# Shaping a minibinder against an archaeal methyltransferase

The target is a class I SAM-dependent methyltransferase from Archaea: MESPVEQHWGKLSSSYNDRMNVYCQKRFIALIKKHAKGKILDVGCGTGYVQDNLGKKSVGMDITFGLLRENRNDVVCADAGHLPFRSNMFDTVYSINLLEHVPDPVQVVEECRRVLKKNGMFILITPNKGMELALEVAEKLSLKIPEGPHKFLNSSELEVLAKNGLRQISSGRIVFFPNELGIVSRIFEEMESLLQPFCFLLFSISRKEK

The starting binder has 67 residues: MREIRVDGDRASVRLDDTTTVTLTRDRDRRRFFVRLNGREVALLRDDDDDDDPVEVLREFIDLLIVR

The predicted pose of the binder on its target:
Amino acid sequence: MESPVEQHWGKLSSSYNDRMNVYCQKRFIALIKKHAKGKILDVGCGTGYVQDNLGKKSVGMDITFGLLRENRNDVVCADAGHLPFRSNMFDTVYSINLLEHVPDPVQVVEECRRVLKKNGMFILITPNKGMELALEVAEKLSLKIPEGPHKFLNSSELEVLAKNGLRQISSGRIVFFPNELGIVSRIFEEMESLLQPFCFLLFSISRKEK
Amino acid sequence: MREIRVDGDRASVRLDDTTTVTLTRDRDRRRFFVRLNGREVALLRDDDDDDDPVEVLREFIDLLIVR
């Protein structure tokens, strides 16, 4: 039977992980919201969480129709490598946490570029490869992290993808700082190997050339 | 210009000799289901229950035509 300490730790770990996820989501939603304008496409939209928080209409697409049934926005079921949209249609295209799951990320970026209008904005957010080992250690310690087939990218690989027919405007990392949550420090003192406090996502913002 | 046929909560259009797009209103879910030759391919908003299926279908097709 679980000890009181194990049960208490389980509750704290779950609550901590939930707050980390919300904070990271607020960060990348703010980034998208700052730059997204006009006709917007969410590539790999899932259930529409980001779309719902933009405060603007957007079209979404995802290959998994079951996820789209829960999405309340305008959505299309399709393969990101073969977008069913006309060329030069969208002012903004963004993709969050998709490229690590696709077999051909170059083809996906090419399609995103194709459907963008001239001078359109492409926003790409993906997990940092450098955090892959930390996430694997956390998983082995029974700190649940959603898994699945993936191939994380480093900053150099993302830069090459984002410059394929596009002019990069900015790039960087989205990180979580433990002191912004207040309660995180006590969990850190008890779990030195826990790397959940840092959410390292890479982002790239590019503009389509003429 | 393509002709959109309407039958109650259903609108359809023939894009070419082999391709038909059908939009059906689902009042319970407040959505339109879009089918391409019978296969579900999109879900669109029906915010007011009064959205005109013809206009919704026309706007959707304008996104899809690659030529």
């Amino acid at each position: 039977m679980e000890s009181p300490v194990e049960q208490h730790w389980g509750k704290l770990s779950s609550s901590y992980n939930d707050r980390m996820n919300v904070y990271c989501q607020k960060r990348f939603i703010a980034l998208i919201k700052k730059h997204a304008k006009g006709k917007i496409l969410d590539v790999g939209c899932g259930t529409g969480y980001v779309q719902d928080n933009l405060g603007k209409k957007s079209v979404g697409m995802d290959i998994t129709f079951g996820l789209l049934r829960e999405n309340r926005n305008d959505v299309v079921c399709a393969d990101a490598g073969h977008l069913p949209f006309r060329s030069n249609m969208f002012d903004t295209v963004y993709s969050i946490n998709l490229l690590e799951h696709v077999p051909d990320p170059v083809q996906v970026v090419e399609e995103c570029r194709r459907v963008l209008k001239k001078n359109g904005m492409f926003i790409l957010i993906t997990p940092n490869k450098g955090m892959e080992l930390a996430l694997e250690v956390a998983e082995k310690l029974s700190l649940k992290i959603p898994e699945g087939p993936h191939k994380f990218l480093n900053s150099s690989e993302l830069e090459v993808l984002a410059k394929n027919g596009l002019r990069q405007i900015s790039s960087g990392r989205i990180v979580f700082f433990p002191n912004e949550l207040g309660i995180v420090s006590r969990i850190f003192e008890e779990m030195e190997s826990l790397l959940q406090p840092f959410c390292f996502l890479l982002f790239s913002i590019s503009r389509k050339e003429k | 210009m393509r002709e959109i046929r309407v039958d109650g909560d259903r609108a359809s259009v023939r894009l070419d000799d082999t391709t038909t797009v059908t939009l059906t209103r689902d009042r319970d879910r407040r959505r339109f289901f879009v089918r391409l030759n019978g296969r579900e391919v999109a879900l669109l908003r029906d915010d007011d229950d009064d959205d005109d299926p013809v206009e919704v279908l026309r706007e959707f097709i304008d996104l899809l035509i690659v030529r």

The site centers on a target strand, V75 to C77, which pairs with the backbone of V41 and L43 in the binder's fifth strand. On one side, a target helix offers F65, L68 and R69, followed by a polar loop from N71 to D74. On the other, the binder's helix and tail meet a target loop bearing P84, F85, R86, M89 and F90.

Every structure and outcome here reflects a computed view of the interface, not a laboratory measurement. Each variant is built on, and compared with, the best design so far, called the reference.

## The two flanking loops

The binder carrying R29E+L64T is predicted to outperform the starting design. Binder R29 has no lasting contact, whereas E29 makes a backbone hydrogen bond with target R72, and an acid plausibly suits this arginine-rich patch. Binder position 64 shifts from target P84 to F85. Both mutations enter the reference, though neither can be credited alone.

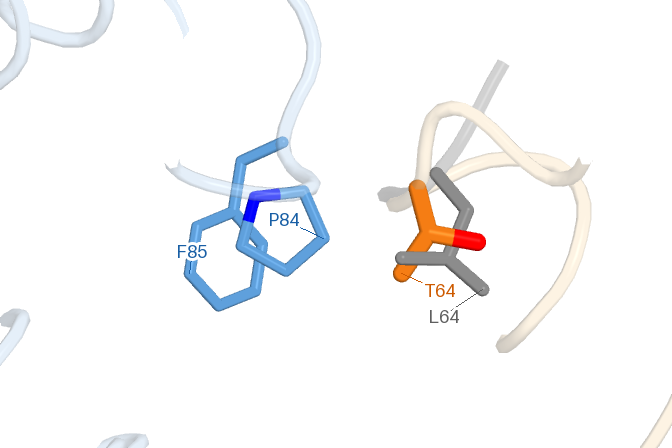
L64T beside target P84 and F85, with the old side chain gray, the new one orange and target residues blue. These views use one predicted model apiece and draw its polar contacts as dashes; the text counts only contacts that most of the models share.

The R30Q+V41L+A42D+I65Y variant is expected to bind far worse. It has no reliable placement, so only the old contacts can guide us. Binder A42 rests against target V76, where burying an aspartate would probably be costly, and tyrosine may not fit where binder I65 lies along target P84 to R86.

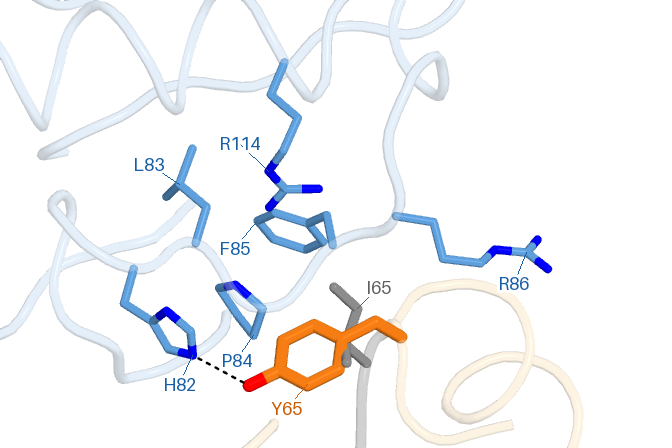
I65Y near target P84, F85 and R86.

When R30H+L43D+L44F+L63F is modeled, binding appears severely impaired. No trustworthy complex emerges. Binder L43 normally sits among target F65, L68, R69 and V75, a largely greasy pocket likely to disfavor aspartate. Phenylalanine may also crowd the spot where binder L63 meets target F85.

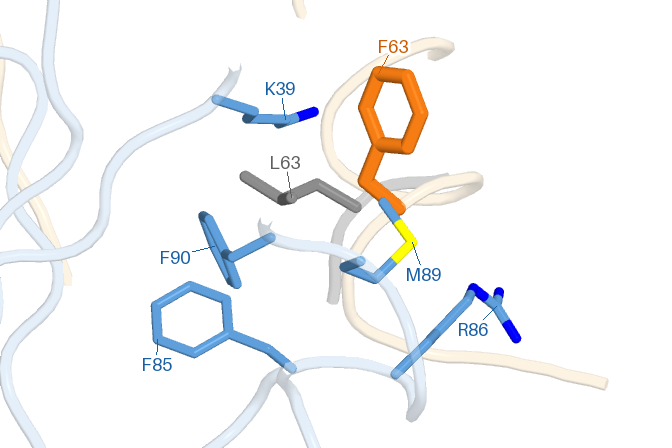
L63F laid onto the earlier design's pose, near target F85, R86, M89 and F90.

## The paired strands and their surroundings

Variant R31Q+L43I+I65F brings a large predicted loss in affinity. Binder R31 hydrogen-bonds to the backbone of target L68, R69 and N71, and the shorter glutamine keeps none of this. Binder position 65 also lets go of the target's P84 loop. Binder I43 loses target L68 but preserves strand pairing, so the damage may lie mainly on the flanks.

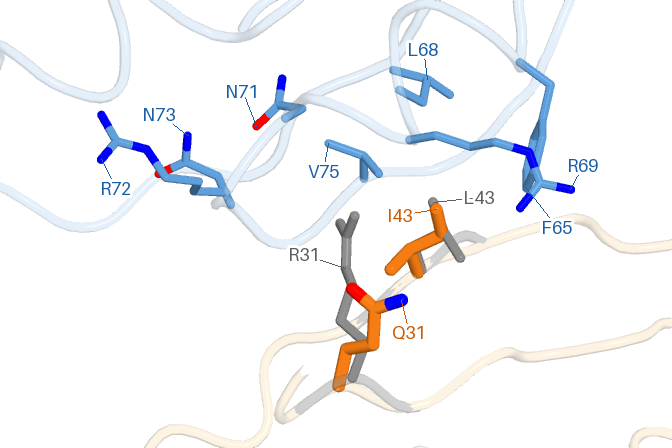
L43I and R31Q with target F65, L68, R69, N71 and V75.

A42I+L43M probably leaves the binder holding far less tightly, according to the prediction. Its position on the target becomes uncertain. Both replacements are hydrophobic, which suggests a problem of shape: isoleucine adds bulk against target V76, and methionine puts a longer, more flexible chain beside target V75.

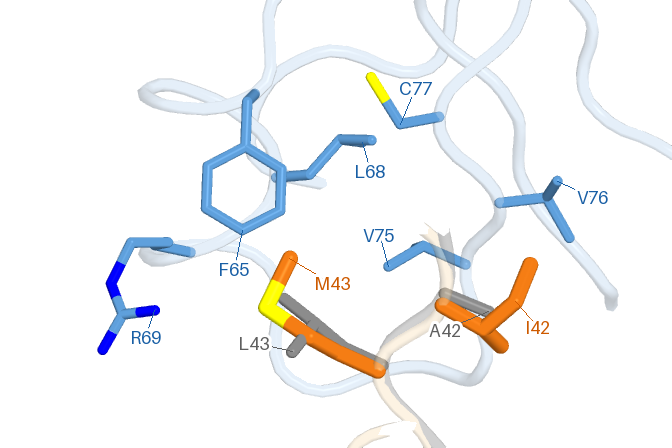
L43M and A42I facing target F65, V75 and V76.

Per the model, R45K+I65E probably leaves recognition intact. Binder K45 keeps arginine's charge and its contacts with target N73 and D74. Binder E65 gives up packing against target P84 but retains their backbone hydrogen bond, which needs no particular side chain. Neither mutation is carried forward.

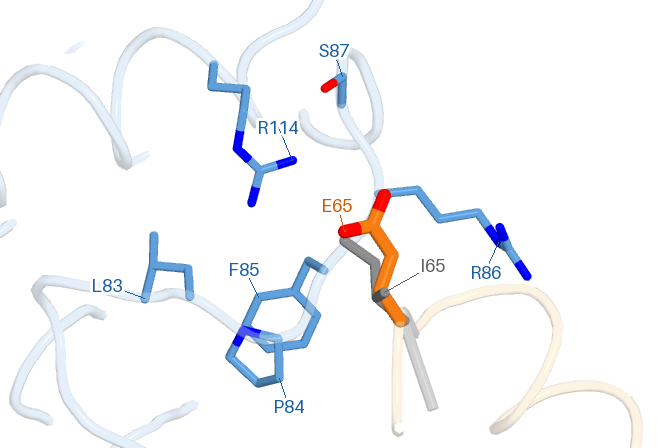
I65E alongside target P84, F85 and R86.

With R30K+A42V+L44D+L63Y, the binder is predicted to fall far short of the reference. No dependable binding geometry is found. Binder A42 again grows beside target V76, and L63 again turns aromatic. Binder L44 lies against target D74, so an aspartate there could add charge repulsion.

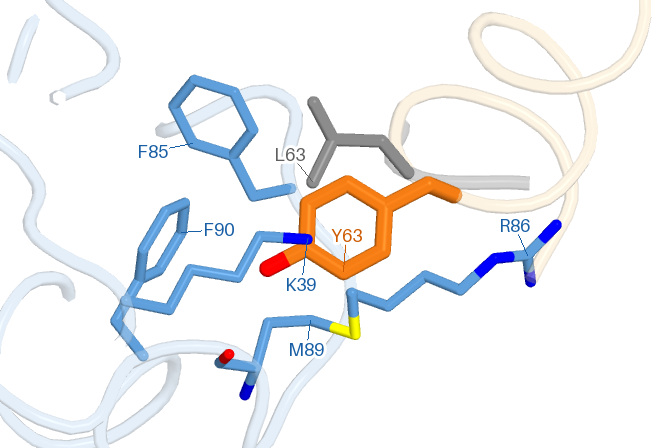
L63Y superimposed on the earlier design's pose, beside target F85, M89 and F90.

## The helix end and the polar loop

The F33L+L44A+D62P+I65F variant is computed to bind much worse. Binder A44 only grazes target D74, which leucine packs against. Binder P62 loses the backbone hydrogen bond to target R86, perhaps because proline distorts the helix. The binder's new F65 touches target V76 and P84 but forfeits the backbone bond to P84.

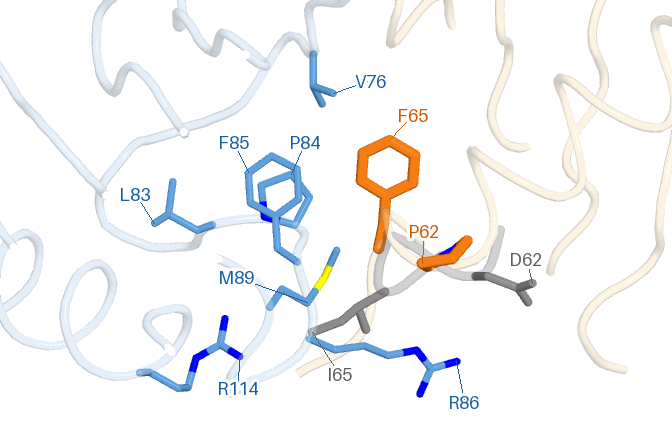
I65F and D62P with target V76, P84, R86 and M89.

Modeling R31K+E40L+A42L+L63A suggests greatly weakened binding. The binder cannot be placed with confidence. Lysine keeps the charge of binder R31 but lacks the branched head that can bridge several target carbonyls. Leucine may also crowd target V76, while alanine offers target F85 little surface.

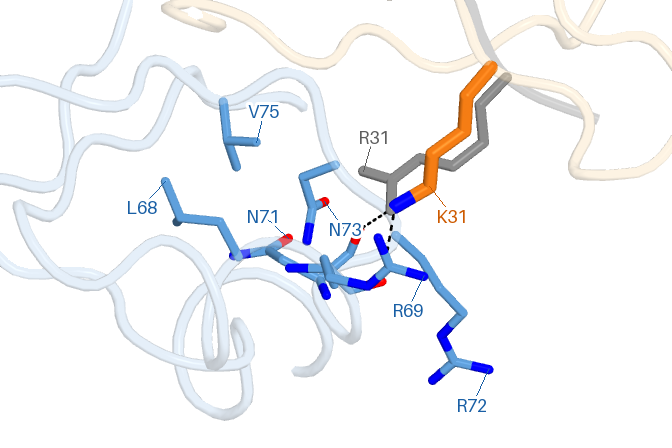
R31K near target L68, R69, N71 and R72.

For R30F+R31Q+E40N+L63N, the prediction is a steep drop in affinity. Binder Q31 again disengages, and binder E29 loses its bond to target R72. Binder N63 touches target M89 but gives up leucine's packing on F85 and backbone bond with R86. Both flanks therefore seem to loosen.

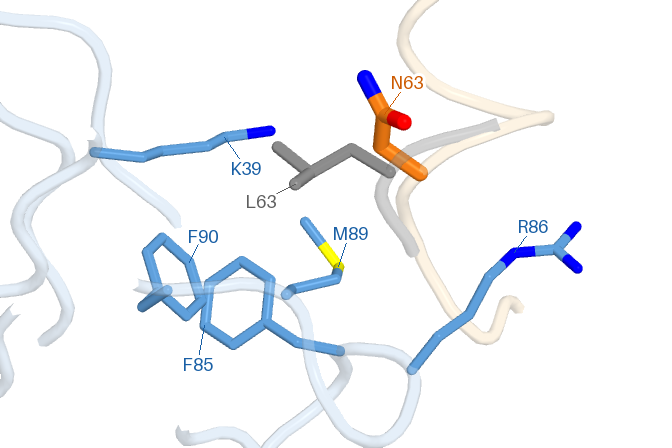
L63N among target F85, R86, M89 and F90.

R35S+I61L+I65G is expected to leave binding about as tight as before. Binder position 35 stays out of contact, L61 loses a backbone bond to target R86, and G65 surrenders isoleucine's hold on that loop. Possibly in compensation, binder D62 forms a salt bridge with target R86, and binder T64 reaches target P84. The reference stays unchanged.

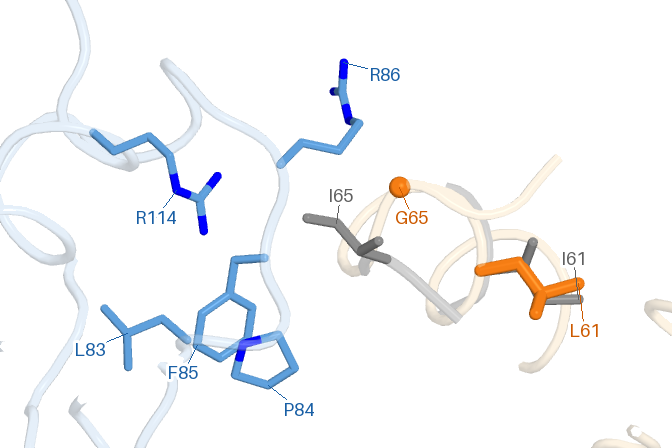
I65G and I61L beside target P84, F85 and R86.

In the model, R31F+R45E+I65L sharply impairs recognition. Binder L65 keeps isoleucine's contacts, which points toward the other mutations. Binder F31 still leans on target R72, but its ring cannot replace arginine's hydrogen bonds. Binder E45 gains a salt bridge with target K57 yet brings negative charge close to target D74.

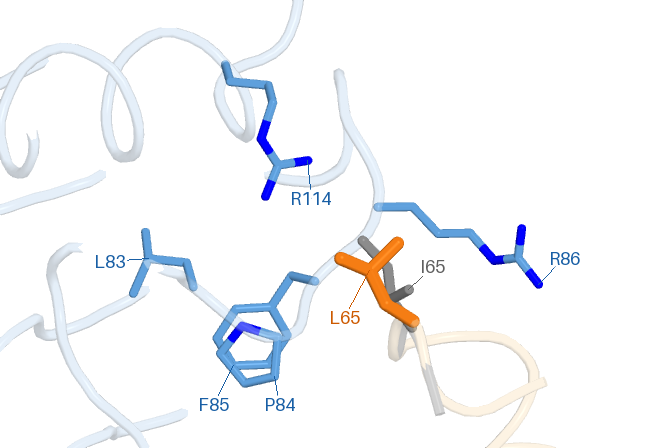
I65L against target P84, F85 and R86.

## The hydrophobic pocket and the binder's tail

The binder carrying L36I+L43V+I61L+T64L is predicted to underperform the reference by a wide margin. Binder V43 preserves strand pairing but no longer reaches target L68 or R69, suggesting an underfilled pocket. Among the other binder residues, I36 makes no lasting contact, L61 loses a backbone bond to target R86, and L64 gains one.

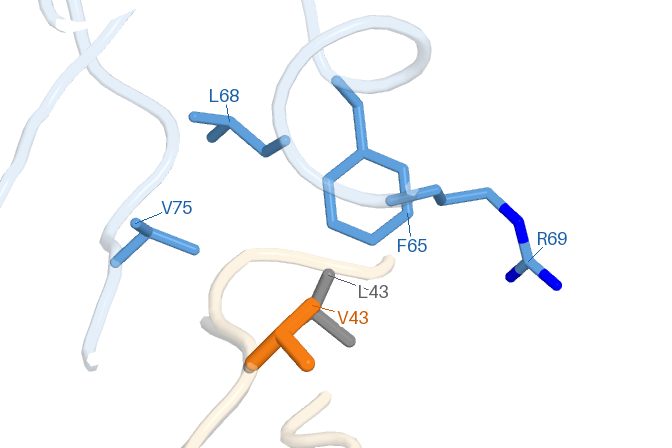
L43V with target F65, L68, R69 and V75.

The L15I+E40D+D47E+I65G variant is expected to bind better. Binder D40 keeps the contact with target F65, E47 edges toward target K57, and I15 stays off the interface. As before, binder G65 releases the target loop while T64 meets target P84. Binder R45 also picks up target K57 and R72. These contacts do not clearly explain the gain. All four mutations join the reference.

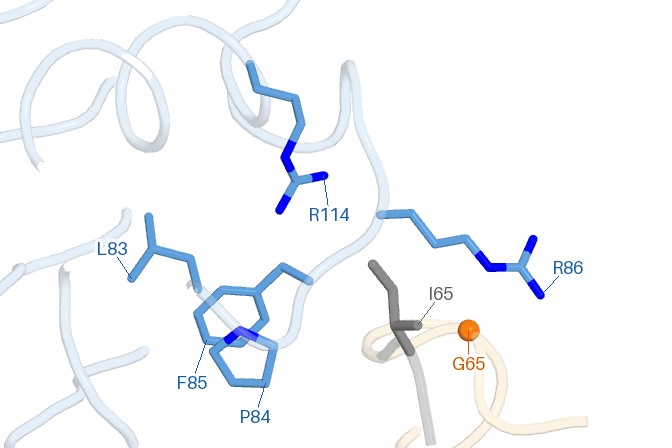
I65G next to target P84, F85 and R86.

As modeled, E29N+L43A+R45M+T64Q appears to weaken binding drastically. No convincing arrangement is found. Alanine would leave much of the pocket by target F65 empty. The neutral replacements also cannot form the reference's salt bridges from binder E29 to target R69 and from binder R45 to target D74.

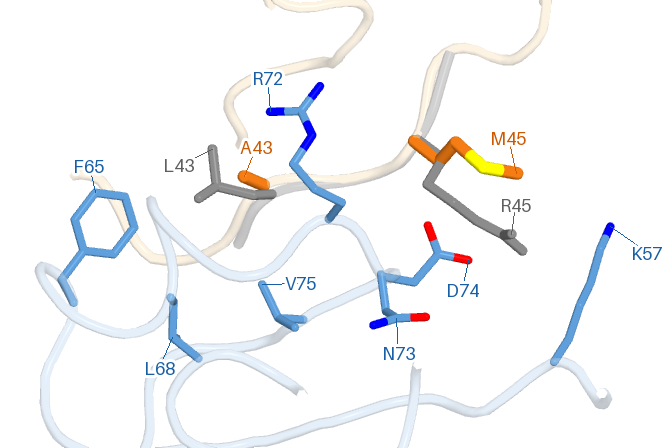
L43A and R45M laid onto the earlier design's pose, near target K57, F65, D74 and V75.

Variant L43I+V66L+R67D yields a predicted gain in affinity. Binder R67 only brushes the like-charged target R86, whereas D67 forms a salt bridge with it, a plausible source of the improvement. Binder I43 keeps all of leucine's contacts this time, and L66 has no steady partner. All three mutations are carried forward.

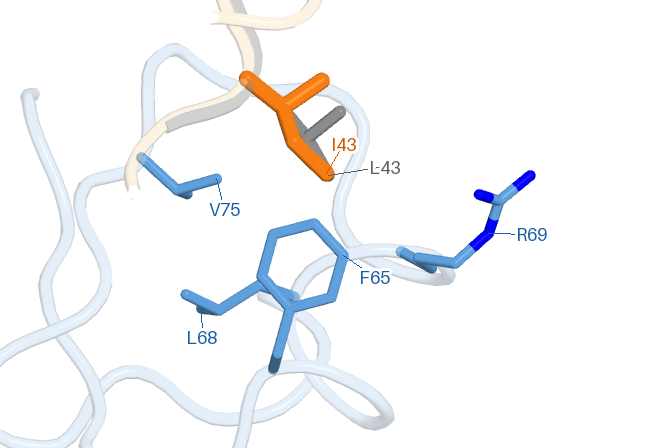
L43I among target F65, L68, R69 and V75.

By prediction, I61D+D62W+G65D leaves the binder attached far less tightly. Binder W62 trades the backbone bond to target R86 for packing on M89, and neither new aspartate forms a salt bridge. Binder L63 and T64 lose target F85 and P84, respectively, suggesting that the helix end is unseated.

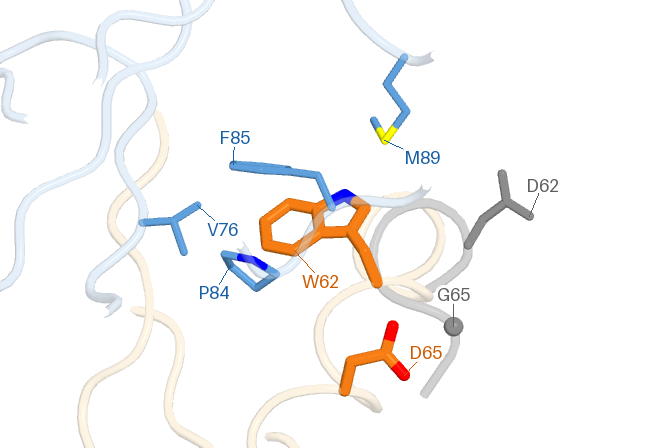
D62W and G65D near target P84, F85 and M89, with the old binder laid onto the new pose.

## The whole interface

The best design carries L15I+R29E+E40D+L43I+D47E+L64T+I65G+V66L+R67D. It is predicted to bind far better than the start, with a confidently modeled interface.

Its sequence is: MREIRVDGDRASVRIDDTTTVTLTRDRDERRFFVRLNGRDVAILRDEDDDDDPVEVLREFIDLTGLD

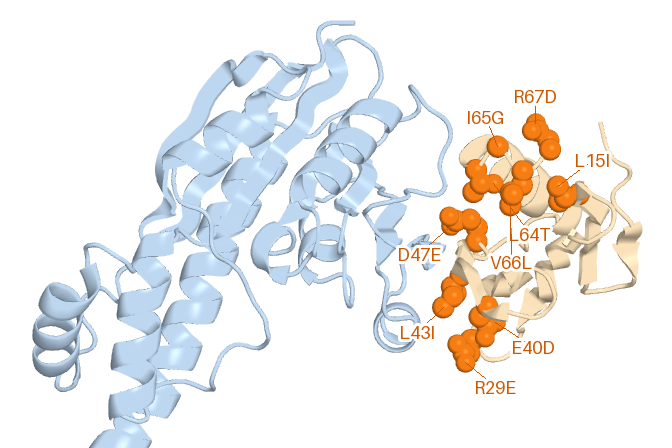
The final complex, with the target pale blue, the binder pale orange and side chains that differ from the start as orange spheres.

Because mutations always arrive in groups here, preferences at single positions are inferences. At the center, the predictions favor backbone pairing of binder positions 41 and 43 with target C77 and V75. They favor alanine at 42, since every variant with a larger residue there loses reliable placement. Binder position 43 suits leucine or isoleucine, while shorter chains, aspartate and methionine appear only in much poorer variants. Leucine is also preferred at 44.

On the flanks, the predictions favor binder R31 for bonding to the target backbone, a positive residue at 45 beside target D74, and leucine at 63 against target F85, M89 and F90. Acids at binder positions 29, 47 and 67 complement target R69, K57 and R86. Binder position 65 tolerates glycine or glutamate. The changes to avoid are those that accompany large predicted losses: replacing R31 or L63, putting aromatics at 65, and introducing proline or tryptophan at 62.